# Tuning a minibinder against a DUF4440 domain protein

Target, a DUF4440 domain-containing protein from Sphingomonadales: MDQFIARIETLEHQLMRAWMVRDRKAMRGLLSRDFIFHLAGGKGAILDRPSWLDAASGRFKLEAYRFGDVYARQLGRTAVFVAPIALEMKMGPLEWTGEFRLTDVWQKGRVRRSWNLVERVLARPESDEDMPAAIRDLQLWR

Starting minibinder, 63 residues: KKVEVEFLNDDPDVEVTITEEKGFFDIEFKFPDGDVEEWSVAKKKTGTIKDNINGYDFKIRFR

Folding the sequences together gives this model.
């Protein structure tokens, strides 16, 4: 369990750092061929792998990031990673800074046995904290 | 000086380690309770990050 979490966290940092320095080849190596990026909230947005790689290696810039407390679980050859993340992102004149929630789905290959990111969902949390706080009080595993 | 950390609390008992990497800085915060948190920041970043972790208010300045 701890070795699995450490492995996924390493991959997550590798991908974020590859984005930060705009290393297209490193990002491509971590993304599955069918990778989808999803921006949740409002009308949302979806980017396929070529669109993400073009954007992330060019105009869609990551300036800074910090993960909060990590949740990760393995379901066979599938791994789910969830974390709050503080981000500073830019795209031309547009700037997007704040706290987000990241949900990533990784899949381990049957032949190569490497983990590749299949889906990334980036969401801005709701501004109303009363219900989320109440739900957190229901946790039994603290 | 490229990266500076300033705490706004009186007598902050927080260890800060700044490591320069290729293309980015790692800024590690070690808190008294054993928690470790890290900002990773592009080397080209300027301005300031304001943050609060474990009740400690701080600024990270980039120049």
């Amino acid at each position: 369990m701890d070795q699995f979490i450490a492995r996924i966290e390493t991959l997550e940092h590798q991908l974020m750092r590859a984005w930060m320095v705009r290393d297209r080849k490193a990002m491509r190596g971590l993304l599955s061929r069918d990778f989808i990026f999803h921006l949740a909230g409002g009308k949302g947005a979806i980017l396929d792998r070529p669109s993400w790689l073009d954007a992330a290696s060019g105009r869609f810039k990551l300036e800074a990031y910090r993960f909060g407390d990590v949740y990760a679980r393995q379901l066979g050859r599938t791994a789910v990673f969830v974390a709050p993340i503080a981000l500073e992102m830019k795209m031309g004149p547009l700037e997007w800074t704040g706290e987000f929630r990241l949900t990533d789905v990784w899949q381990k290959g049957r032949v190569r046995r490497s983990w590749n990111l299949v889906e990334r969902v980036l969401a801005r949390p709701e501004s109303d904290e009363d219900m989320p706080a109440a739900i957190r009080d229901l946790q039994l595993w603290r | 000086k490229k990266v500076e950390v300033e705490f706004l609390n009186d007598d902050p008992d927080v260890e800060v380690t700044i490591t320069e990497e290729k293309g980015f800085f790692d800024i590690e915060f070690k808190f008294p309770d054993g928690d470790v948190e890290e900002w990773s920041v592009a080397k080209k970043k300027t301005g300031t990050i304001k943050d609060n972790i474990n009740g400690y208010d701080f600024k990270i300045r980039f120049r």

The site combines a helical patch of the target (R17, M20, V21) with a strand running through E63, A64, Y65 and R66. The binder lays its fourth strand alongside, with backbone hydrogen bonds from its S40 to target Y65 and from its A42 to target E63. All structures and binding outcomes here are computed, not measured.

Each candidate is built on, and compared with, the working design, meaning the best so far. Mutations always refer to the binder.

## I53A

Q: Binder I53, on the fifth strand, rests against target R66. Does I53A favour binding or disfavour it?

A: Neither, the prediction suggests. Alanine only grazes R66 and E99, while binder K45 gains a salt bridge to target E63 and binder S40 meets target M20. The isoleucine's packing seems dispensable, but without a gain the mutation is not kept.

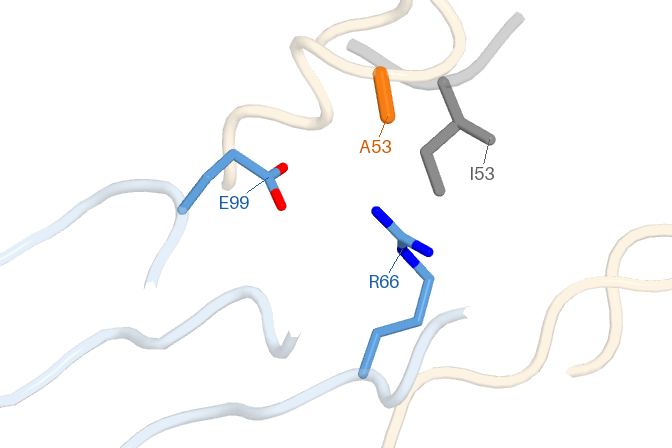
I53A beside target R66 and E99, with the old side chain gray, the new one orange and target residues blue. Dashes in these pictures mark polar contacts in a single prediction; the text follows the consensus of the predictions, so the two can differ.

## K22E and D51Y

Q: Binder K22, in a loop, brushes target V21, and binder D51, on the fifth strand, forms a salt bridge with target R66. If I introduce K22E and D51Y, does binding go down?

A: Yes, predicted binding drops sharply, and no reliable pose emerges. Tyrosine lacks the charge that pairs with R66, a plausible cause, though K22E may contribute.

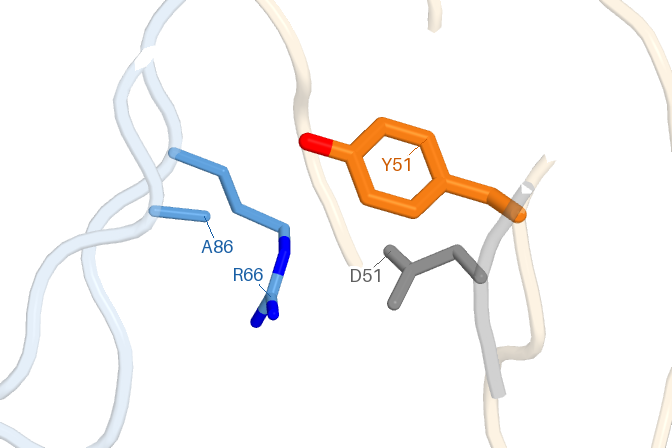
D51Y with target R66 and A86.

## E38G, K45E and D51E

Q: Binder E38 (fourth strand), K45 (loop) and D51 form salt bridges with target R17, E88 and R66, respectively. Do E38G, K45E and D51E together make the binder stick better?

A: No, predicted binding worsens, and the binder's placement is uncertain. Glycine removes a charged partner for R17, E45 could repel E88, and E51 keeps its charge but lengthens its reach. Any of these could matter.

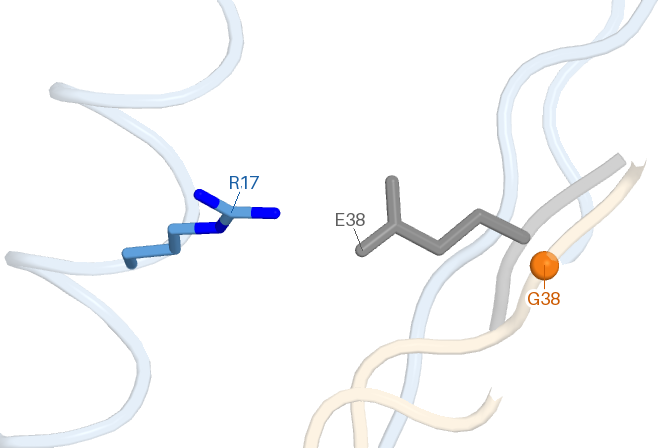
E38G with target R17.

## E37A and D51P

Q: Binder E37, on the fourth strand, pairs with target R66 but lies near the similarly charged D69. Binder D51 also pairs with R66. Would E37A with D51P count as affinity maturation?

A: No, predicted affinity erodes badly, leaving no trustworthy pose. R66 loses its acidic partners, and proline may also distort the fifth strand; the effects cannot be separated.

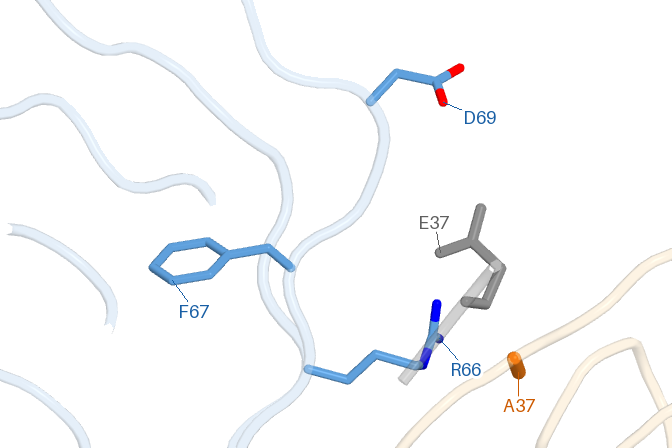
E37A with target R66, F67 and D69.

## W39E

Q: Binder W39, on the fourth strand, lies across target A64, Y65, R66 and A86. What's the verdict on W39E?

A: Strongly unfavourable for predicted binding, with no dependable pose. Although glutamate might seem a match for R66, it cannot supply the broad, largely nonpolar ring that probably anchors the binder here.

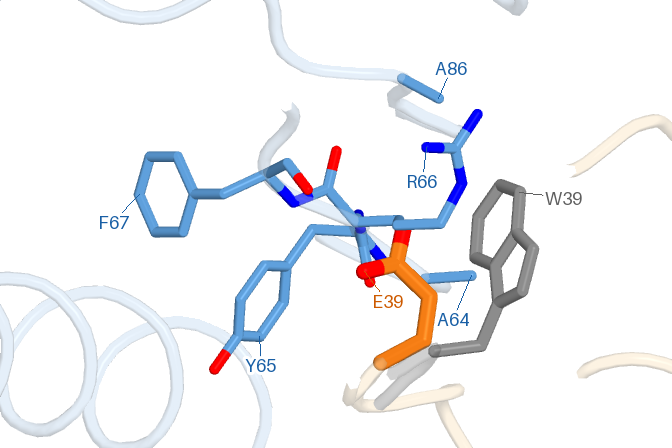
W39E with target A64, Y65, R66, F67 and A86.

## I49W

Q: Binder I49, on the fifth strand, makes only glancing contact with target A64. Is the I49W variant predicted to bind more strongly?

A: No, it appears to bind far more weakly and finds no convincing placement. Light contact need not mean spare room: tryptophan may crowd the interface or disturb the binder's own packing.

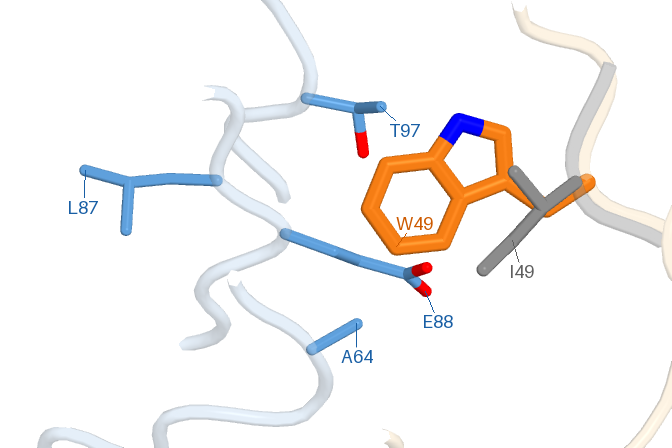
I49W with target A64, L87, E88 and T97.

## D51W

Q: Binder D51 supplies a salt bridge to target R66. Does D51W alone favour binding or disfavour it?

A: It disfavours predicted binding, and the pose is uncertain. This candidate isolates position 51, suggesting that a small acid suits R66 better than a bulky neutral ring. The starting sequence remains the working design.

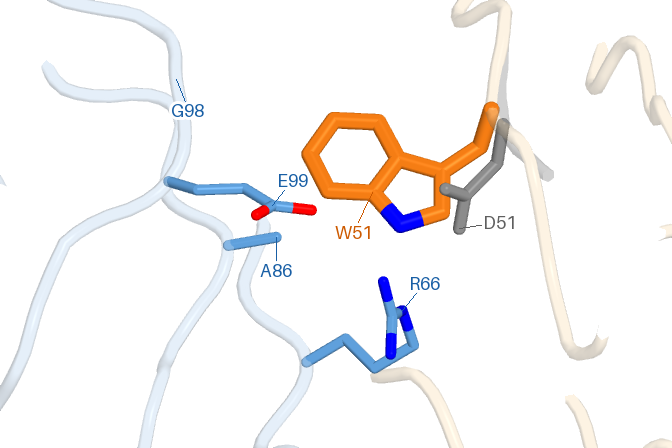
D51W with target R66, A86, G98 and E99.

## K44R

Q: Binder K44 sits in a loop near target R22, another positive charge. If I introduce K44R, does binding go down?

A: No, predicted binding goes up. Arginine hydrogen-bonds to the backbone of target M20 and L62, and both packs against E63 and forms a salt bridge with it. Since the charge is unchanged, the likely advantage is the guanidinium group, which can donate hydrogen bonds in several directions. K44R enters the working design.

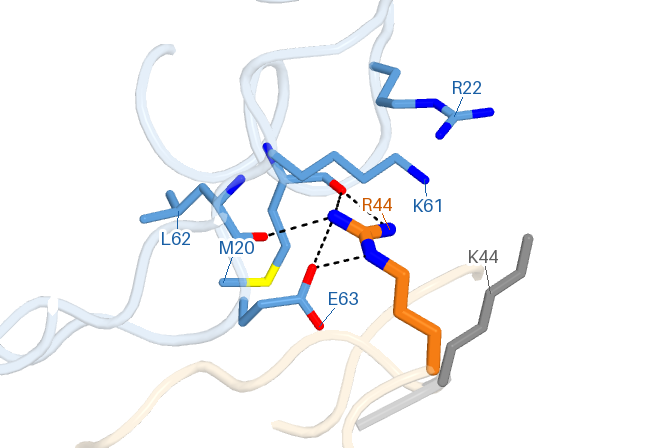
K44R with target M20, R22, K61, L62 and E63.

## E38Q

Q: Binder E38 forms a salt bridge with target R17. Does E38Q, similar in shape but neutral, make the binder stick better?

A: No, it makes predicted binding worse. Glutamine only skims target H13, R17, Y65 and R66. Binder F24 gains contact with V21, but binder R44 loses its hydrogen bonds to the target backbone and its packing on E63. Giving up the salt bridge with little in return may loosen the wider interface.

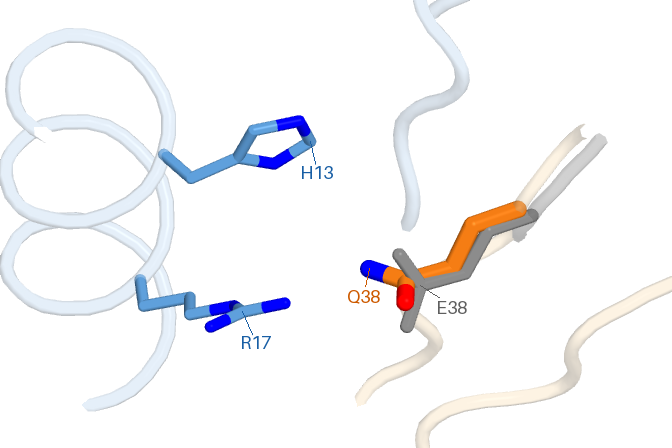
E38Q with target H13 and R17.

## G23W

Q: Binder G23, in a loop, just reaches target V21. Would G23W be an affinity-maturing change?

A: No, predicted affinity falls steeply, and no credible pose is found. The loop may need glycine's backbone freedom, or there may be no space for a large ring beside V21.

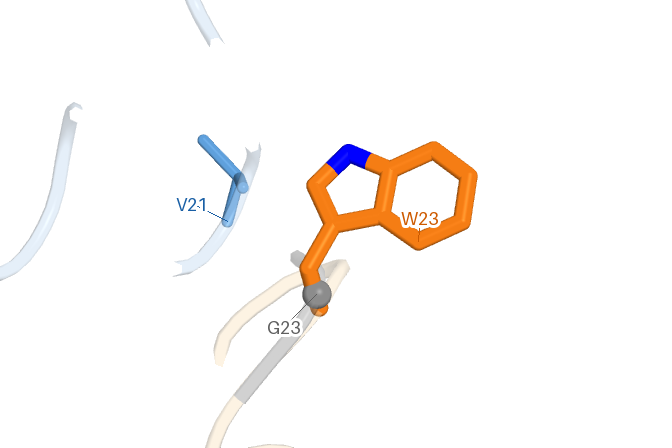
G23W with target V21.

## D26V

Q: Binder D26, on the third strand, forms a salt bridge with target R17. What's the verdict on D26V?

A: Favourable: predicted binding improves. Valine hardly meets R17, but binder S40 gains hydrogen bonds to target R17 and Y65. Removing the aspartate may free R17 to engage S40, and valine's preference for strands may steady the sheet. D26V joins K44R in the working design.

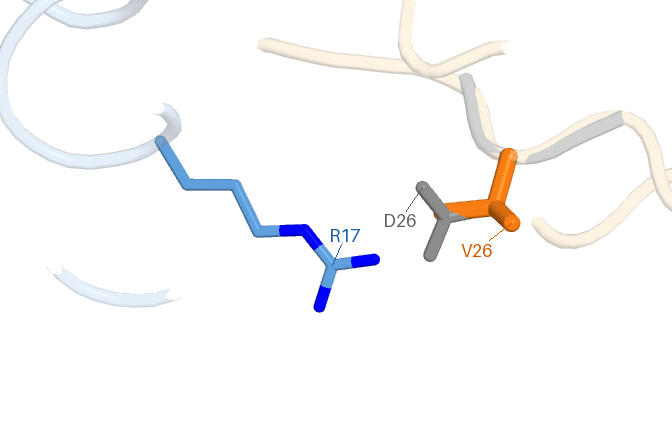
D26V with target R17.

## A42K

Q: Binder A42, on the fourth strand, nestles against target M20 and E63 and shares a backbone hydrogen bond with E63. Is the A42K variant predicted to bind more strongly?

A: No, it appears to bind much more weakly. Lysine keeps those contacts, adds a salt bridge to E63 and hydrogen-bonds to the M20 backbone. However, binder R44 loses its bonds to the M20 and L62 backbone, pairing with target E88, and binder S40 lets go of R17. The lysine seems to displace a better-placed arginine.

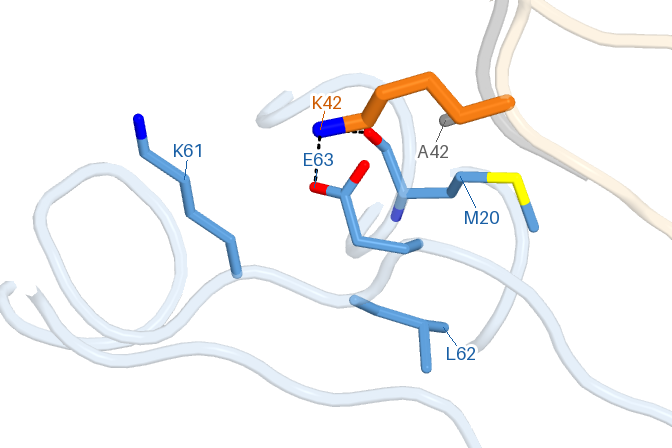
A42K with target M20, K61, L62 and E63.

## W39Y and D51S

Q: Binder W39 covers target A64, Y65, R66 and A86, while binder D51 pairs with R66. Does combining W39Y and D51S favour binding or disfavour it?

A: It heavily disfavours predicted binding. Tyrosine packs only on A64 and R66, serine makes no lasting contact, and binder S40 loses the hydrogen bonds it had gained to R17 and Y65. The smaller ring and the missing charge may both contribute.

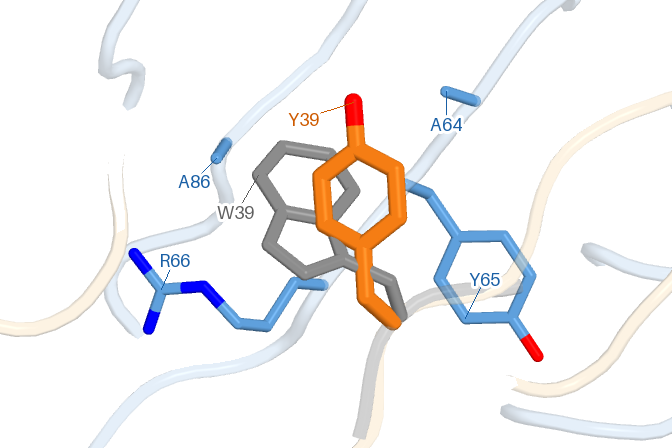
W39Y with target A64, Y65, R66 and A86.

## A42K and R44Y

Q: Binder A42 lies against target M20 and E63, and binder R44 engages E63 and the backbone of M20 and L62. If I introduce A42K and R44Y, does binding go down?

A: Yes, predicted binding drops a long way. K42 forms a salt bridge with E63 but sits near the positive target R22, and Y44 has no stable hold on the target. Lysine apparently cannot take over the arginine's role. Because A42K alone already fares very poorly, the cost of R44Y is unclear.

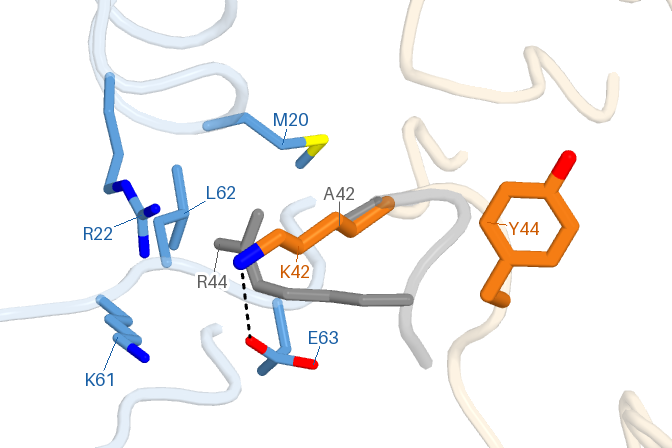
A42K and R44Y with target M20, R22, K61, L62 and E63.

## E37R and E38Y

Q: In the working design, binder E37 lies near the acidic target D69, while binder E38 touches target H13 and pairs with R17. Do E37R and E38Y make the binder stick better?

A: Yes, they improve predicted binding. R37 packs against target G68 and forms a salt bridge with D69, while Y38 only brushes Y65, R66 and F67. Turning repulsion into attraction is a plausible explanation, though neither mutation is tested alone. The salt bridge from position 38 is evidently expendable in this setting, and both mutations are carried forward.

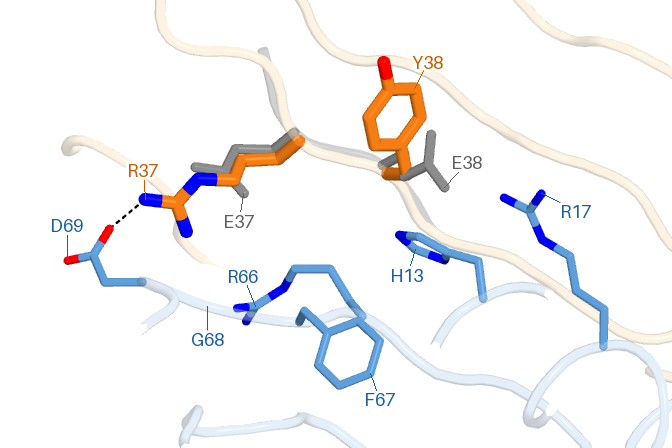
E37R and E38Y with target H13, R17, R66, F67, G68 and D69.

## R44M, I49L and D51S

Q: Binder R44 holds target M20, L62 and E63, binder I49 grazes A64, and binder D51 pairs with R66. Would R44M, I49L and D51S together mature affinity?

A: No, predicted affinity erodes severely. Methionine makes no consistent contact, leucine still only grazes A64, and serine scarcely reaches R66. Binder K45 also stops packing on target E88. The lost polar contacts at 44 and 51 are the likeliest causes, in unknown proportion.

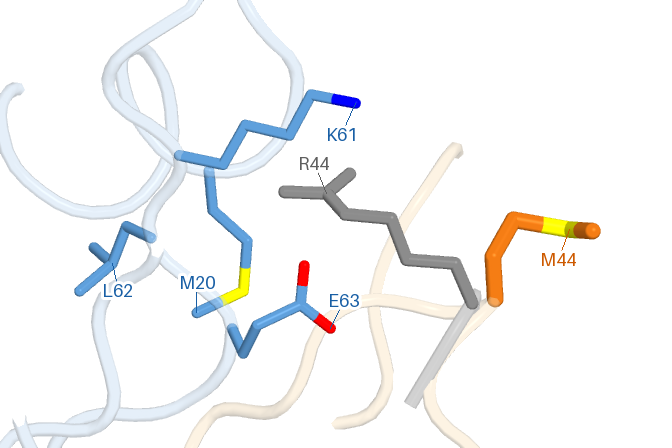
R44M with target M20, K61, L62 and E63.

## K2S, F25W and D35T

Q: Binder K2, F25 and D35, on the first, third and fourth strands, have no persistent contact with the target. What's the verdict on K2S, F25W and D35T?

A: Favourable: predicted binding improves, and all three are kept. The new residues also make no lasting target contact, though binder R37 now packs against target R66. The contacts do little to explain the gain, which may arise within the binder's fold.

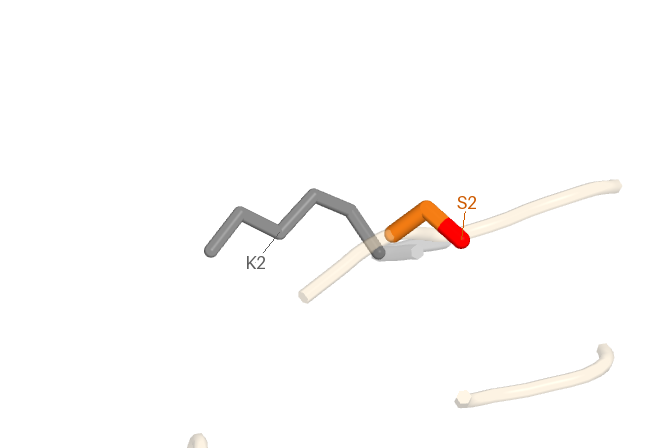
K2S, with no target residue close enough to be drawn.

## What this target wants from a binder

The best design carries K2S, F25W, D26V, D35T, E37R, E38Y and K44R. It is predicted to bind far better than the start, with a confidently modelled interface.

Final sequence: KSVEVEFLNDDPDVEVTITEEKGFWVIEFKFPDGTVRYWSVAKRKTGTIKDNINGYDFKIRFR

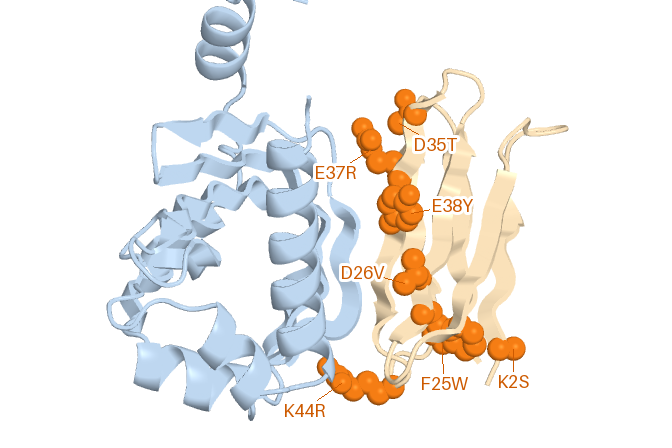
The final complex, with the target pale blue, the binder pale orange and side chains that differ from the start as orange spheres.

The predictions favour a binder strand paired with the target's backbone at E63 and Y65. Along it, they favour tryptophan at 39, spanning target A64 to R66 and A86, and a small residue at 42. Binder S40 hydrogen-bonds to target R17, V41 rests on A64, and F24 covers R17, M20 and V21, although these three positions are never varied.

Around this core, the predictions favour arginine at 44, reaching target E63 and the M20 and L62 backbone, and aspartate at 51, facing R66. Binder K45 pairs with target E88. Arginine at 37, opposite D69, is favoured in combination with tyrosine at 38. Valine does better than aspartate at 26, and position 53 tolerates alanine.

The predictions argue against tryptophan at 23, 49 or 51, glutamate at 39, lysine at 42, and glutamine in place of E38. Here a salt bridge appears to be worth having only when it leaves the neighbouring hydrogen bonds and packing intact.